# Shaping an antibody Fv against an HPt domain

The starting design was an antibody Fv directed at an HPt domain-containing protein from Colwelliaceae. All structures and outcomes here were computed, with each predicted complex judged at its interface, and none was measured.

Target: MDFLDDTLIEQYLDVLGFDVFLQTVALYVEQSSIYLQQLDQAIEQQDYAMWQESCHILKSASGNTGLKQVFSKAGELEYSTQEFTKLAQGLAELKQLNKVSIERIQKRLA

Starting design: VH: QVQLQQSGTELVMPGASVKMSCKASGYNFKYSKMHWVKQRPGQGLEWIGSIFILRLRTSHNEKFKGKATLTVDESSSTAYMQLSSLTSEDSAVYFCSRGVIGDLGMIYWGQGTSVTVSS VL: DIVLTQSPAILSVSPGERVSFSCRASQNINDELHWYQQRTNESPRLIIKYASELESGIPSRFSGSGSGTDFTLSINSVESEDIADYYCQQTFSDSVTFGGGTKLELK

Predicted structure:
């Protein structure tokens, strides 16, 4: 599975233009940091509702930015029935996927 | 359907210039980079340079600065490369290639333009 | 410039054999190493991107591994259609470079 949805990104560039889409990516970088931190908090508090809500928001944001790997992983984790020790491993993977995805889309737009 | 159609074979004299074309279709030409790659007969691939169409920003392999000039005509979705002061070392096949949005790998390649510099 | 050194220059194999191609970078390029196949009289074809990501439409017998400076392309069971030249390429630097290539031929 590719990290970026090339078709969707080209559609956004056509509709929004380059500078507006670049702002969309910058907003995603800020927001993804916040929701990943909320996932850390959900583990600390053993709070499945907070976990599911934060995964859902990150899934939506990444999907709307064209970040396929983040979208897929966040969707996998959203309704997982695993214990939080396993979900913590999933969160570490999600953080790494997000880091790589951001690097790739920023380099694409540079 | 992404396609890169390159101009035909060139037979040229030493010291002359040649300008070849690469017509793109099936994607948004403006928001991507076009790369150019050289391959001499029986030899490997050598990156010449690239142009980011939106910004008209070029990058060149140091070896090809002054040799290769990269331009575009956005209205016809066509990239051009001009080679100057041709020598026998410039006899090669020249490819254009588009990097994929989000990935910098060269997925889409033209069929190549063969340039032969007569001796 | 970042130098990519491919070895060996030639691999001679029989169908069904496992083969590995080596690419070594002169400096750390993280995972920004890509592999291309070029059959005789054809344009290059991307087969592996970002060291290990199989390109769509490429047979699963191809795989890539490595990071940093040492990278490997593998074919777990060579088929006759795999006879080609193979090149590595880095995109870590704005000055893109290719390796010198490895020729895969029938024994």
């Amino acid at each position: 599975m590719d990290f970026l949805d090339d078709t969707l990104i080209e559609q956004y560039l056509d509709v929004l233009g380059f500078d507006v889409f670049l702002q969309t990516v910058a907003l995603y970088v800020e927001q993804s940091s916040i929701y990943l931190q909320q996932l850390d908090q959900a583990i600390e508090q053993q709070d499945y509702a907070m976990w599911q809500e934060s995964c859902h928001i990150l899934k939506s944001a990444s999907g709307n930015t064209g970040l396929k790997q983040v979208f897929s992983k966040a969707g996998e984790l959203e309704y997982s029935t695993q214990e939080f020790t396993k979900l913590a491993q999933g969160l570490a993977e999600l953080k790494q996927l997000n880091k790589v995805s951001i690097e790739r889309i920023q380099k694409r737009l540079a | 359907q992404v396609q890169l159609q390159q101009s035909g074979t060139e037979l040229v004299m030493p010291g002359a210039s040649v300008k070849m074309s690469c017509k793109a279709s099936g994607y948004n030409f403006k928001y991507s980079k076009m790369h150019w790659v050289k391959q001499r007969p029986g030899q490997g691939l050598e990156w010449i340079g690239s142009i980011f169409i939106l910004r008209l920003r070029t990058s060149h392999n140091e070896k090809f600065k002054g040799k290769a000039t990269l331009t575009v005509d956005e209205s016809s979705s066509t990239a051009y490369m001009q080679l100057s002061s041709l020598t026998s070392e410039d006899s090669a096949v020249y490819f254009c290639s588009r990097g994929v949005i989000g990935d910098l790998g060269m997925i889409y390649w033209g069929q190549g333009t063969s340039v032969t510099v007569s001796s | 410039d970042i130098v990519l050194t491919q070895s060996p220059a030639i691999l001679s194999v029989s169908p069904g054999e496992r083969v590995s191609f080596s690419c070594r970078a002169s400096q750390n390029i993280n995972d920004e190493l890509h592999w291309y196949q070029q059959r005789t009289n054809e344009s290059p074809r991307l087969i592996i991107k970002y060291a290990s990501e199989l390109e769509s439409g490429i047979p699963s017998r191809f795989s890539g591994s490595g990071s940093g400076t040492d990278f490997t392309l593998s074919i777990n069971s060579v088929e006759s259609e795999d006879i080609a030249d193979y090149y590595c390429q880095q995109t870590f630097s704005d000055s893109v470079t290719f390796g010198g290539g490895t020729k895969l031929e029938l024994k």

Numbering runs sequentially along each chain rather than by an antibody scheme. Binder residues are marked VH or VL.

The Fv sat across both ends of the target's sequence. VH Y31, F52, L54 and R55 gathered around target F18, while VH N28 hydrogen-bonded to target D14 and VH R98 paired with target E10. VL D31 and E53 formed salt bridges with target R104, which VL Y50 also leaned against, and VL E32 paired with target K107.

Each candidate was built from the best design so far, called the reference, and compared with it.

## VH F52L

Swapping VH F52L in CDR-H2 was predicted to weaken binding greatly. The phenylalanine had rested against target F18, and with leucine the model found no reliable placement for the Fv. Leucine is hydrophobic too, so the ring's size or flat shape probably mattered. The starting design remained the reference.

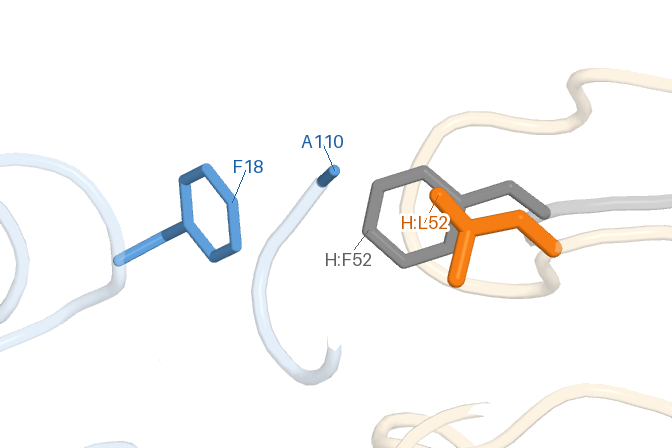
VH F52L near target F18 and A110, with the old side chain in gray, the new one in orange and target residues in blue. In every panel, a dashed line is a polar contact in that particular model; the discussion ignores those that don't recur across predictions.

## VH L54N and R98E

Together, VH L54N and R98E were a predicted loss and were dropped. In CDR-H2, VH L54 had touched target F18, and in CDR-H3, VH R98 had paired with target E10. The candidate's position was uncertain. A polar group beside a ring and an acid facing an acid could each have hurt.

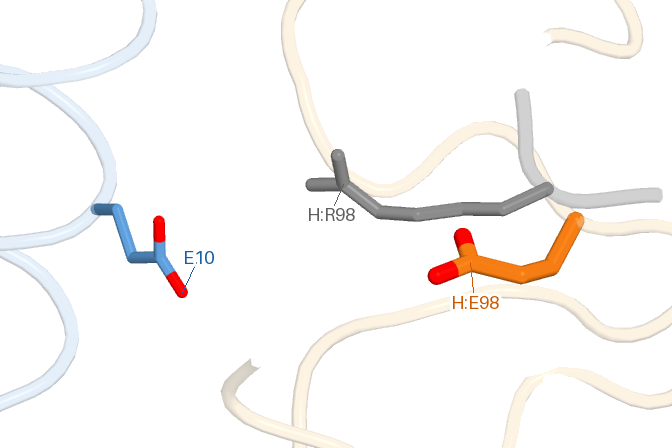
VH R98E with target E10.

## VL F92G

With VL F92G in CDR-L3, the Fv was about as likely to bind, by the model. The backbone hydrogen bond to target K107 faded to a marginal contact, and VL E53 left target F3. The ring apparently contributed little, but the reference stayed as it was.

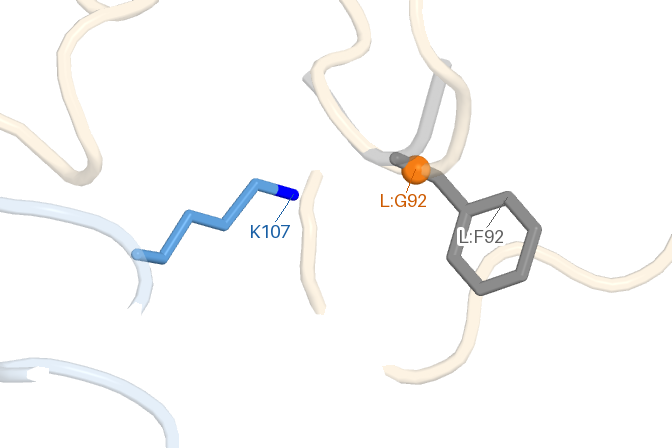
VL F92G with target K107.

## VL E53M

The CDR-L2 swap VL E53M left predicted binding about level and was not kept. Glutamate had touched target F3 and paired with R104, whereas methionine lay against target M1. VH Y31 traded target F18 for D14, VH F52 reached target A110, and VH R55 lost its salt bridge to target D19. The gains and losses may have cancelled.

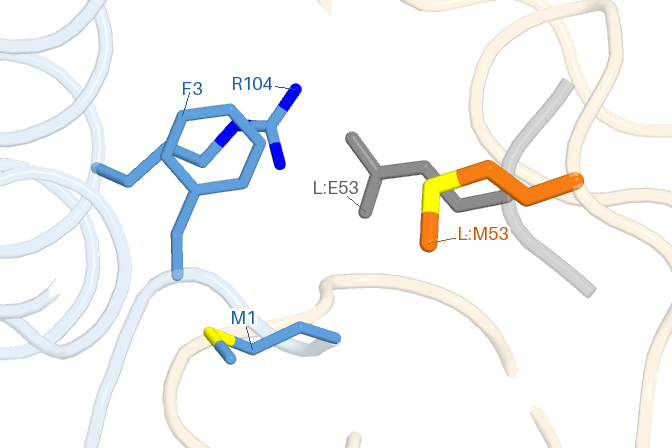
VL E53M among target M1, F3 and R104.

## VH R55P

The candidate carrying VH R55P in CDR-H2 was expected to be a far weaker binder and was discarded. Arginine had lain along target F18 and paired with D19, and no dependable arrangement emerged with proline. Proline lacks both reach and charge, and it may also have bent the loop.

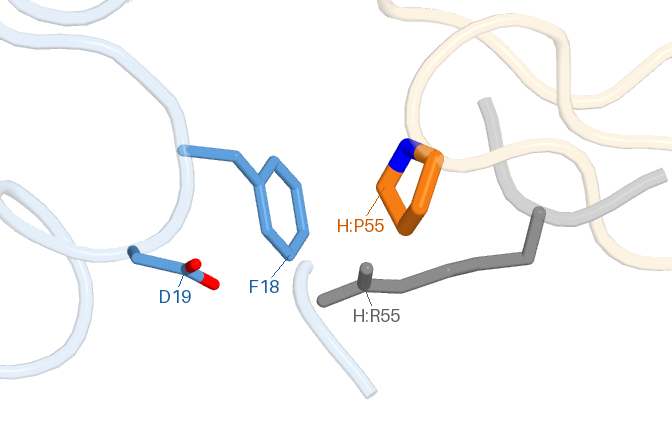
VH R55P with target F18 and D19.

## VH K33Y and L54I

Combining VH K33Y in CDR-H1 with VH L54I in CDR-H2 was predicted to diminish binding, so neither was kept. The lysine had only grazed target A110, while the leucine had met target F18. The model could not place this candidate with confidence. A bulky tyrosine or a differently branched isoleucine might have fitted poorly, but their effects could not be separated.

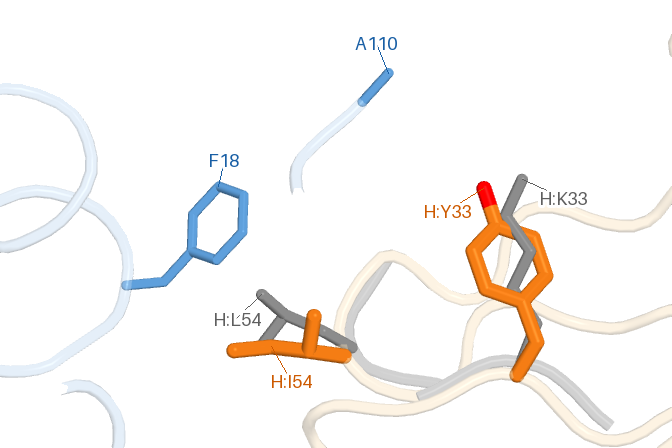
VH L54I and K33Y with target F18 and A110.

## VH L56D

VH L56D in CDR-H2 was a predicted gain and became the reference. Neither side chain held a steady contact with the target. Elsewhere, VH Y31 moved from target F18 toward E10 and D14, VH F52 moved from target F18 to A110, and VH R55 let go of target D19. An acid amid this loop's arginines may have settled its shape, though the contacts did not establish a cause.

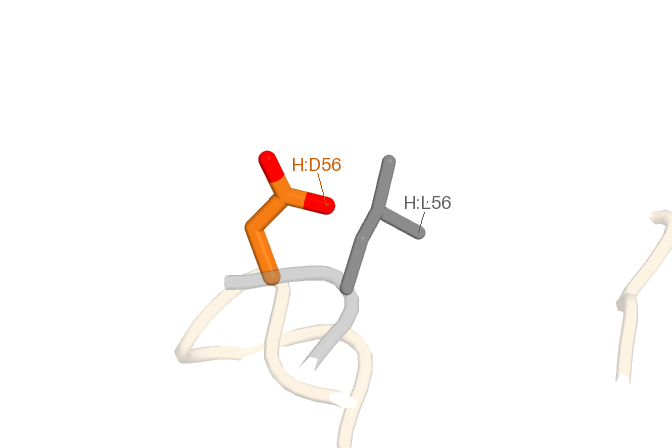
VH L56D, with no target residue close enough to be drawn.

## VL Y50N

By the model, VL Y50N in CDR-L2 made the Fv less likely to bind, and tyrosine was retained. Asparagine still touched target R104, and VH L104 gained contact with target K107. An aromatic ring offers arginine a broad face to stack on, which a small amide probably could not match.

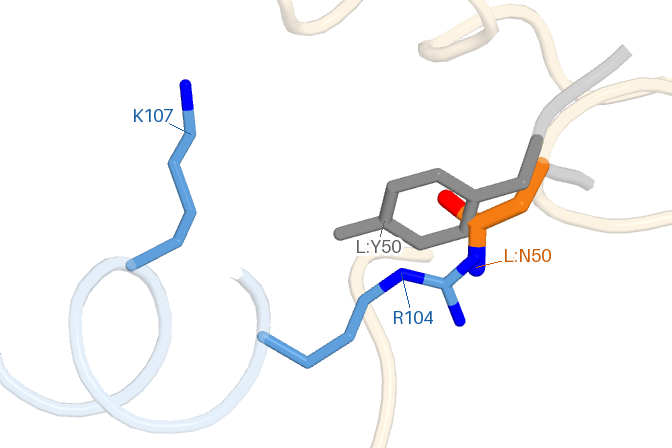
VL Y50N with target R104 and K107.

## VH Y31R and VL Y50I

Pairing VH Y31R with VL Y50I brought a large predicted loss, and the reference stood. In CDR-H1, VH Y31 had touched target E10, L13 and D14 and hydrogen-bonded to D14, while its backbone bonded to target R108. VL Y50 had supported target R104. With both rings gone, the model gave no trustworthy pose, and either removal could have been responsible.

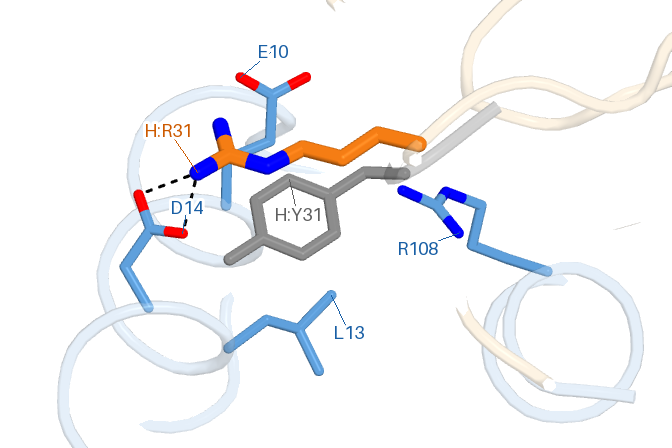
VH Y31R among target E10, L13, D14 and R108.

## VH L54V

VH L54V was predicted to strengthen binding and was carried forward. Leucine had touched target L13 and F18, while the shorter valine touched only F18. VH Y31 returned to target F18, giving up its packing on E10 and a hydrogen bond to D14. VH L104 met target K107, and VL F92 lost its bond to that lysine.

A compact hydrophobic residue may have left the tyrosine more room. The earlier asparagine and isoleucine had each come with another swap, so they neither confirmed nor ruled out this reading.

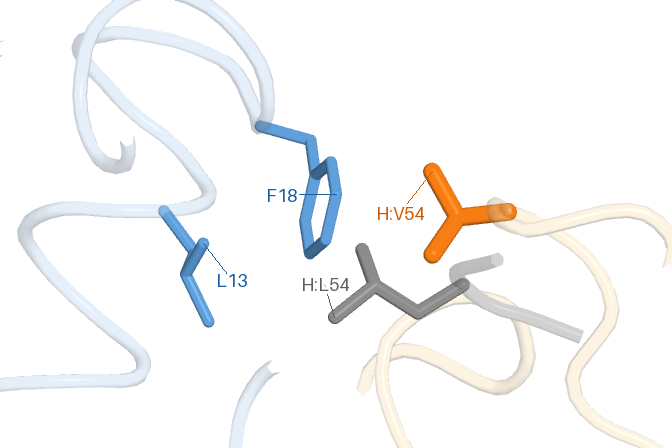
VH L54V with target L13 and F18.

## VH R57K

Predicted binding hardly moved with VH R57K in CDR-H2, and the reference was unchanged. Arginine had hydrogen-bonded to the backbone of target A110, the last residue of the chain, which lysine only brushed. That bond seemed dispensable, at least with the positive charge preserved.

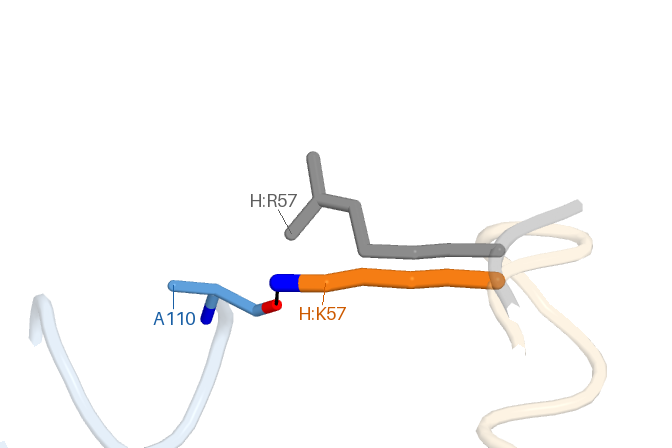
VH R57K with target A110.

## VH L104E and I107D

The CDR-H3 swaps VH L104E and I107D were together predicted to weaken binding sharply and were set aside. The leucine had lain against target K107, while the isoleucine had no lasting target contact. The candidate had no well-defined placement. Acids might seem suited to this basic part of the target, but these may have disturbed the loop or crowded its own D103 with negative charge.

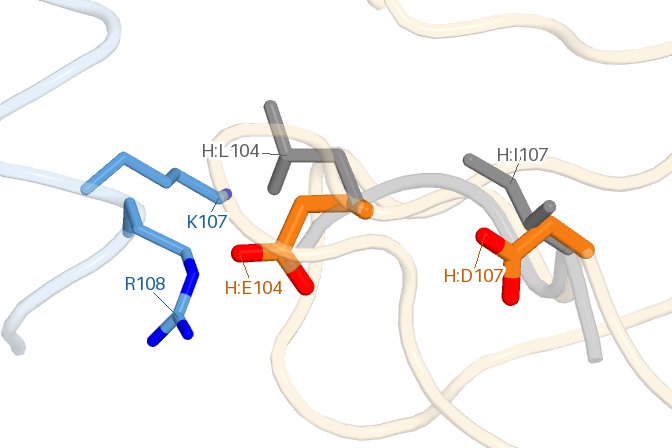
VH L104E and I107D with target K107 and R108.

## VH S32K and VL Y50L

With VH S32K and VL Y50L, the candidate was expected to be a weaker binder and was not adopted. In CDR-H1, serine had skimmed target E10 and R108, and lysine now packed against E10. The new VL leucine still touched target R104, but VL E53 lost its salt bridge there, and VH Y31 lost its backbone bond to target R108. Added contacts from VH F52, VH L104 and VL F92 apparently did not compensate. The loss resembled that of VL Y50N, although the lysine could have contributed.

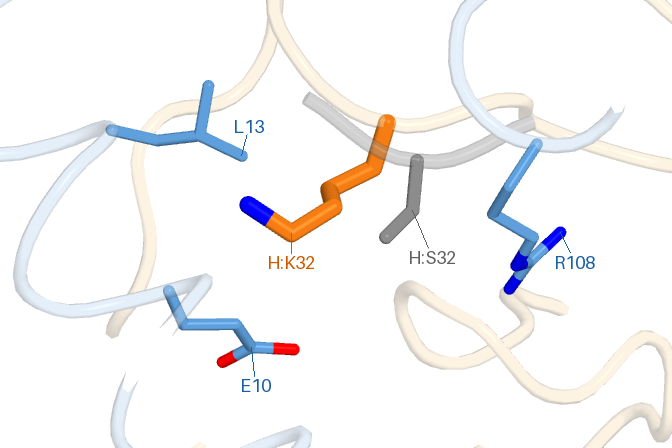
VH S32K near target E10, L13 and R108.

## VH R57K and L104G

Making VH R57K and L104G together was predicted to boost binding, and both entered the reference. Lysine again only brushed target A110, and glycine gave up the leucine's contact with target K107. Since VH R57K alone had been neutral on the same reference, the glycine probably drove the gain. It may have let CDR-H3 bend more comfortably, because no new contact explained the result.

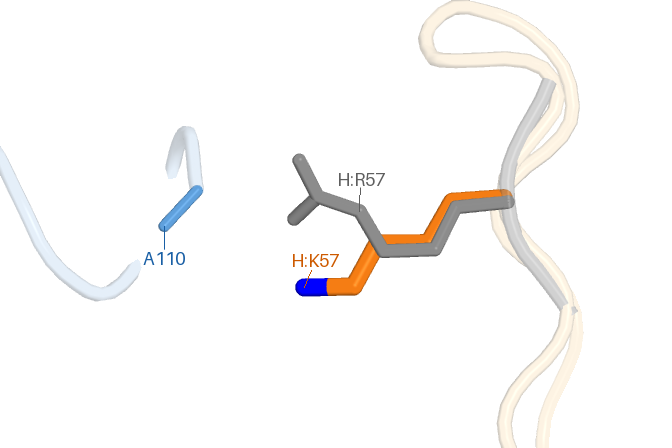
VH R57K beside target A110.

## VH R55K and G105I

The candidate with VH R55K and G105I was expected to be a stronger binder and became the reference. Lysine kept the arginine's packing against target F18 and A110, while its backbone hydrogen-bond partner shifted from target L109 to A110. VH position 105, in CDR-H3, had no steady target contact before or after.

Elsewhere, VH F52 regained target F18, and VH I101 settled against target I9 and L13. VH R98 lost a salt bridge to target D6 but also escaped the like charge of target R108, and VH Y31 lost its backbone bond to R108. Better hydrophobic packing may explain the gain, though neither swap was tested alone.

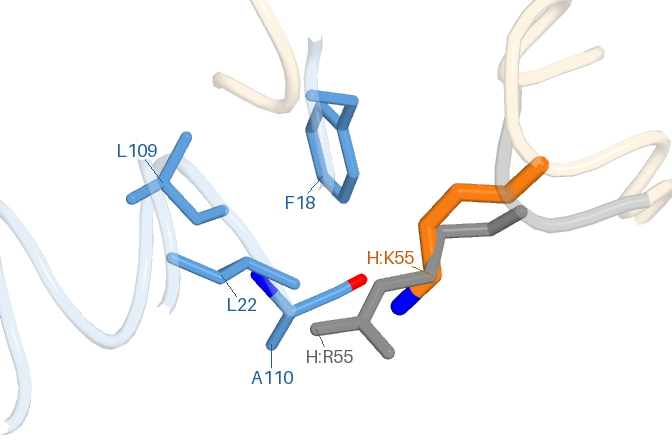
VH R55K among target F18, L22, L109 and A110.

## VL E55V

VL E55V in CDR-L2 was predicted to diminish binding and was not kept. Neither residue engaged the target steadily, and the only contact lost was between VH F52 and target A110. The effect was presumably indirect, and its cause remained unclear.

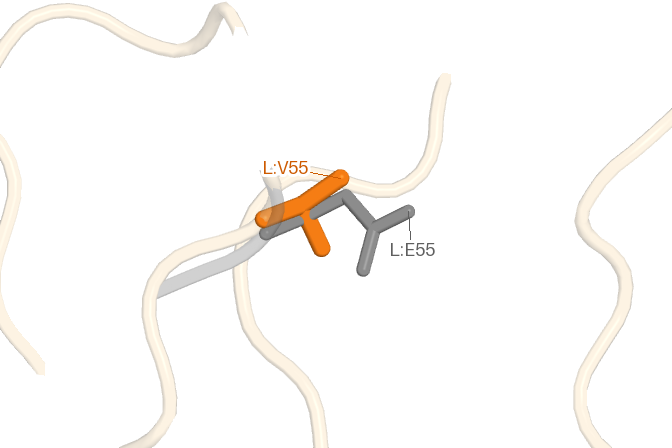
VL E55V, with no target residue near enough to be drawn.

## VL Y50V

VL Y50V made the Fv much less likely to bind, by the model, and the reference was retained. Where tyrosine had packed against target R104, valine only skimmed R104 and M1. VL E53 turned from target R104 toward D2, and VH G102 lost its backbone hydrogen bond to target R108. The ring probably helped hold the arginine and its neighbours in place, consistent with the predicted loss in every candidate that replaced it.

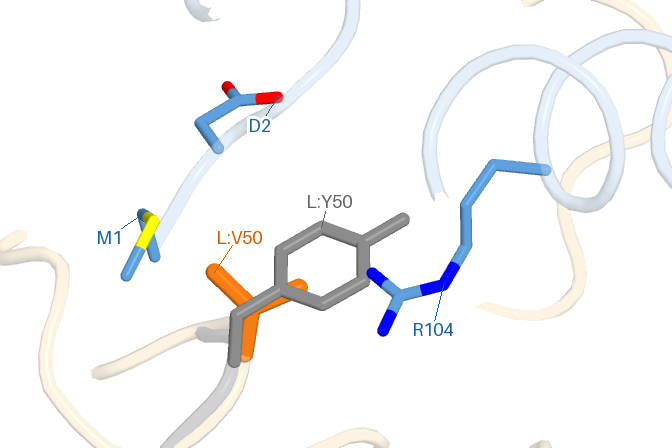
VL Y50V with target M1, D2 and R104, the old binder overlaid on the new pose.

## The final design

The best design carried VH L54V, R55K, L56D, R57K, L104G and G105I, with VL unchanged. It was expected to be a far stronger binder than the start, and its interface was modelled with confidence.

Final design: VH: QVQLQQSGTELVMPGASVKMSCKASGYNFKYSKMHWVKQRPGQGLEWIGSIFIVKDKTSHNEKFKGKATLTVDESSSTAYMQLSSLTSEDSAVYFCSRGVIGDGIMIYWGQGTSVTVSS VL: DIVLTQSPAILSVSPGERVSFSCRASQNINDELHWYQQRTNESPRLIIKYASELESGIPSRFSGSGSGTDFTLSINSVESEDIADYYCQQTFSDSVTFGGGTKLELK

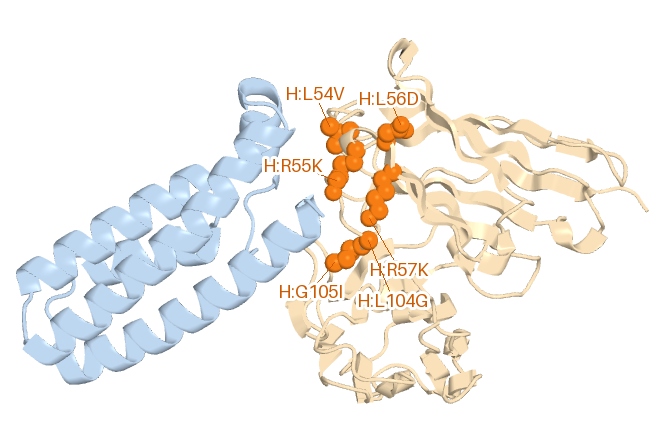
The whole final complex, with the target in pale blue, the binder in pale orange and side chains that differ from the start as orange spheres.

## What this target wants from a binder

The predictions favored hydrophobic cover over target I9, L13 and F18. That meant an aromatic ring at VH 52, compact valine at VH 54 and a long basic side chain at VH 55, joined by VH Y31 and I101. At the acidic edge, VH N28 met target D14, VH R98 met target E10 and VL K49 met target D2, though none was tested alone.

On the target's basic final helix, the predictions favored tyrosine at VL 50 against R104. Acids accompanied it, with VL D31 at target R104, VL E32 at target K107 and VH D103 at target R108. Backbone bonds from VL T91 and VH G102 added to this grip, while VL F92, VL E53 and VH R57 tolerated the swaps tried.

Away from direct contact, the predictions favored aspartate at VH 56, glutamate at VL 55 and probably glycine at VH 104. They argued against losing the ring at VH 52 or VL 50, placing proline at VH 55, and adding acids at VH 104 and 107 together.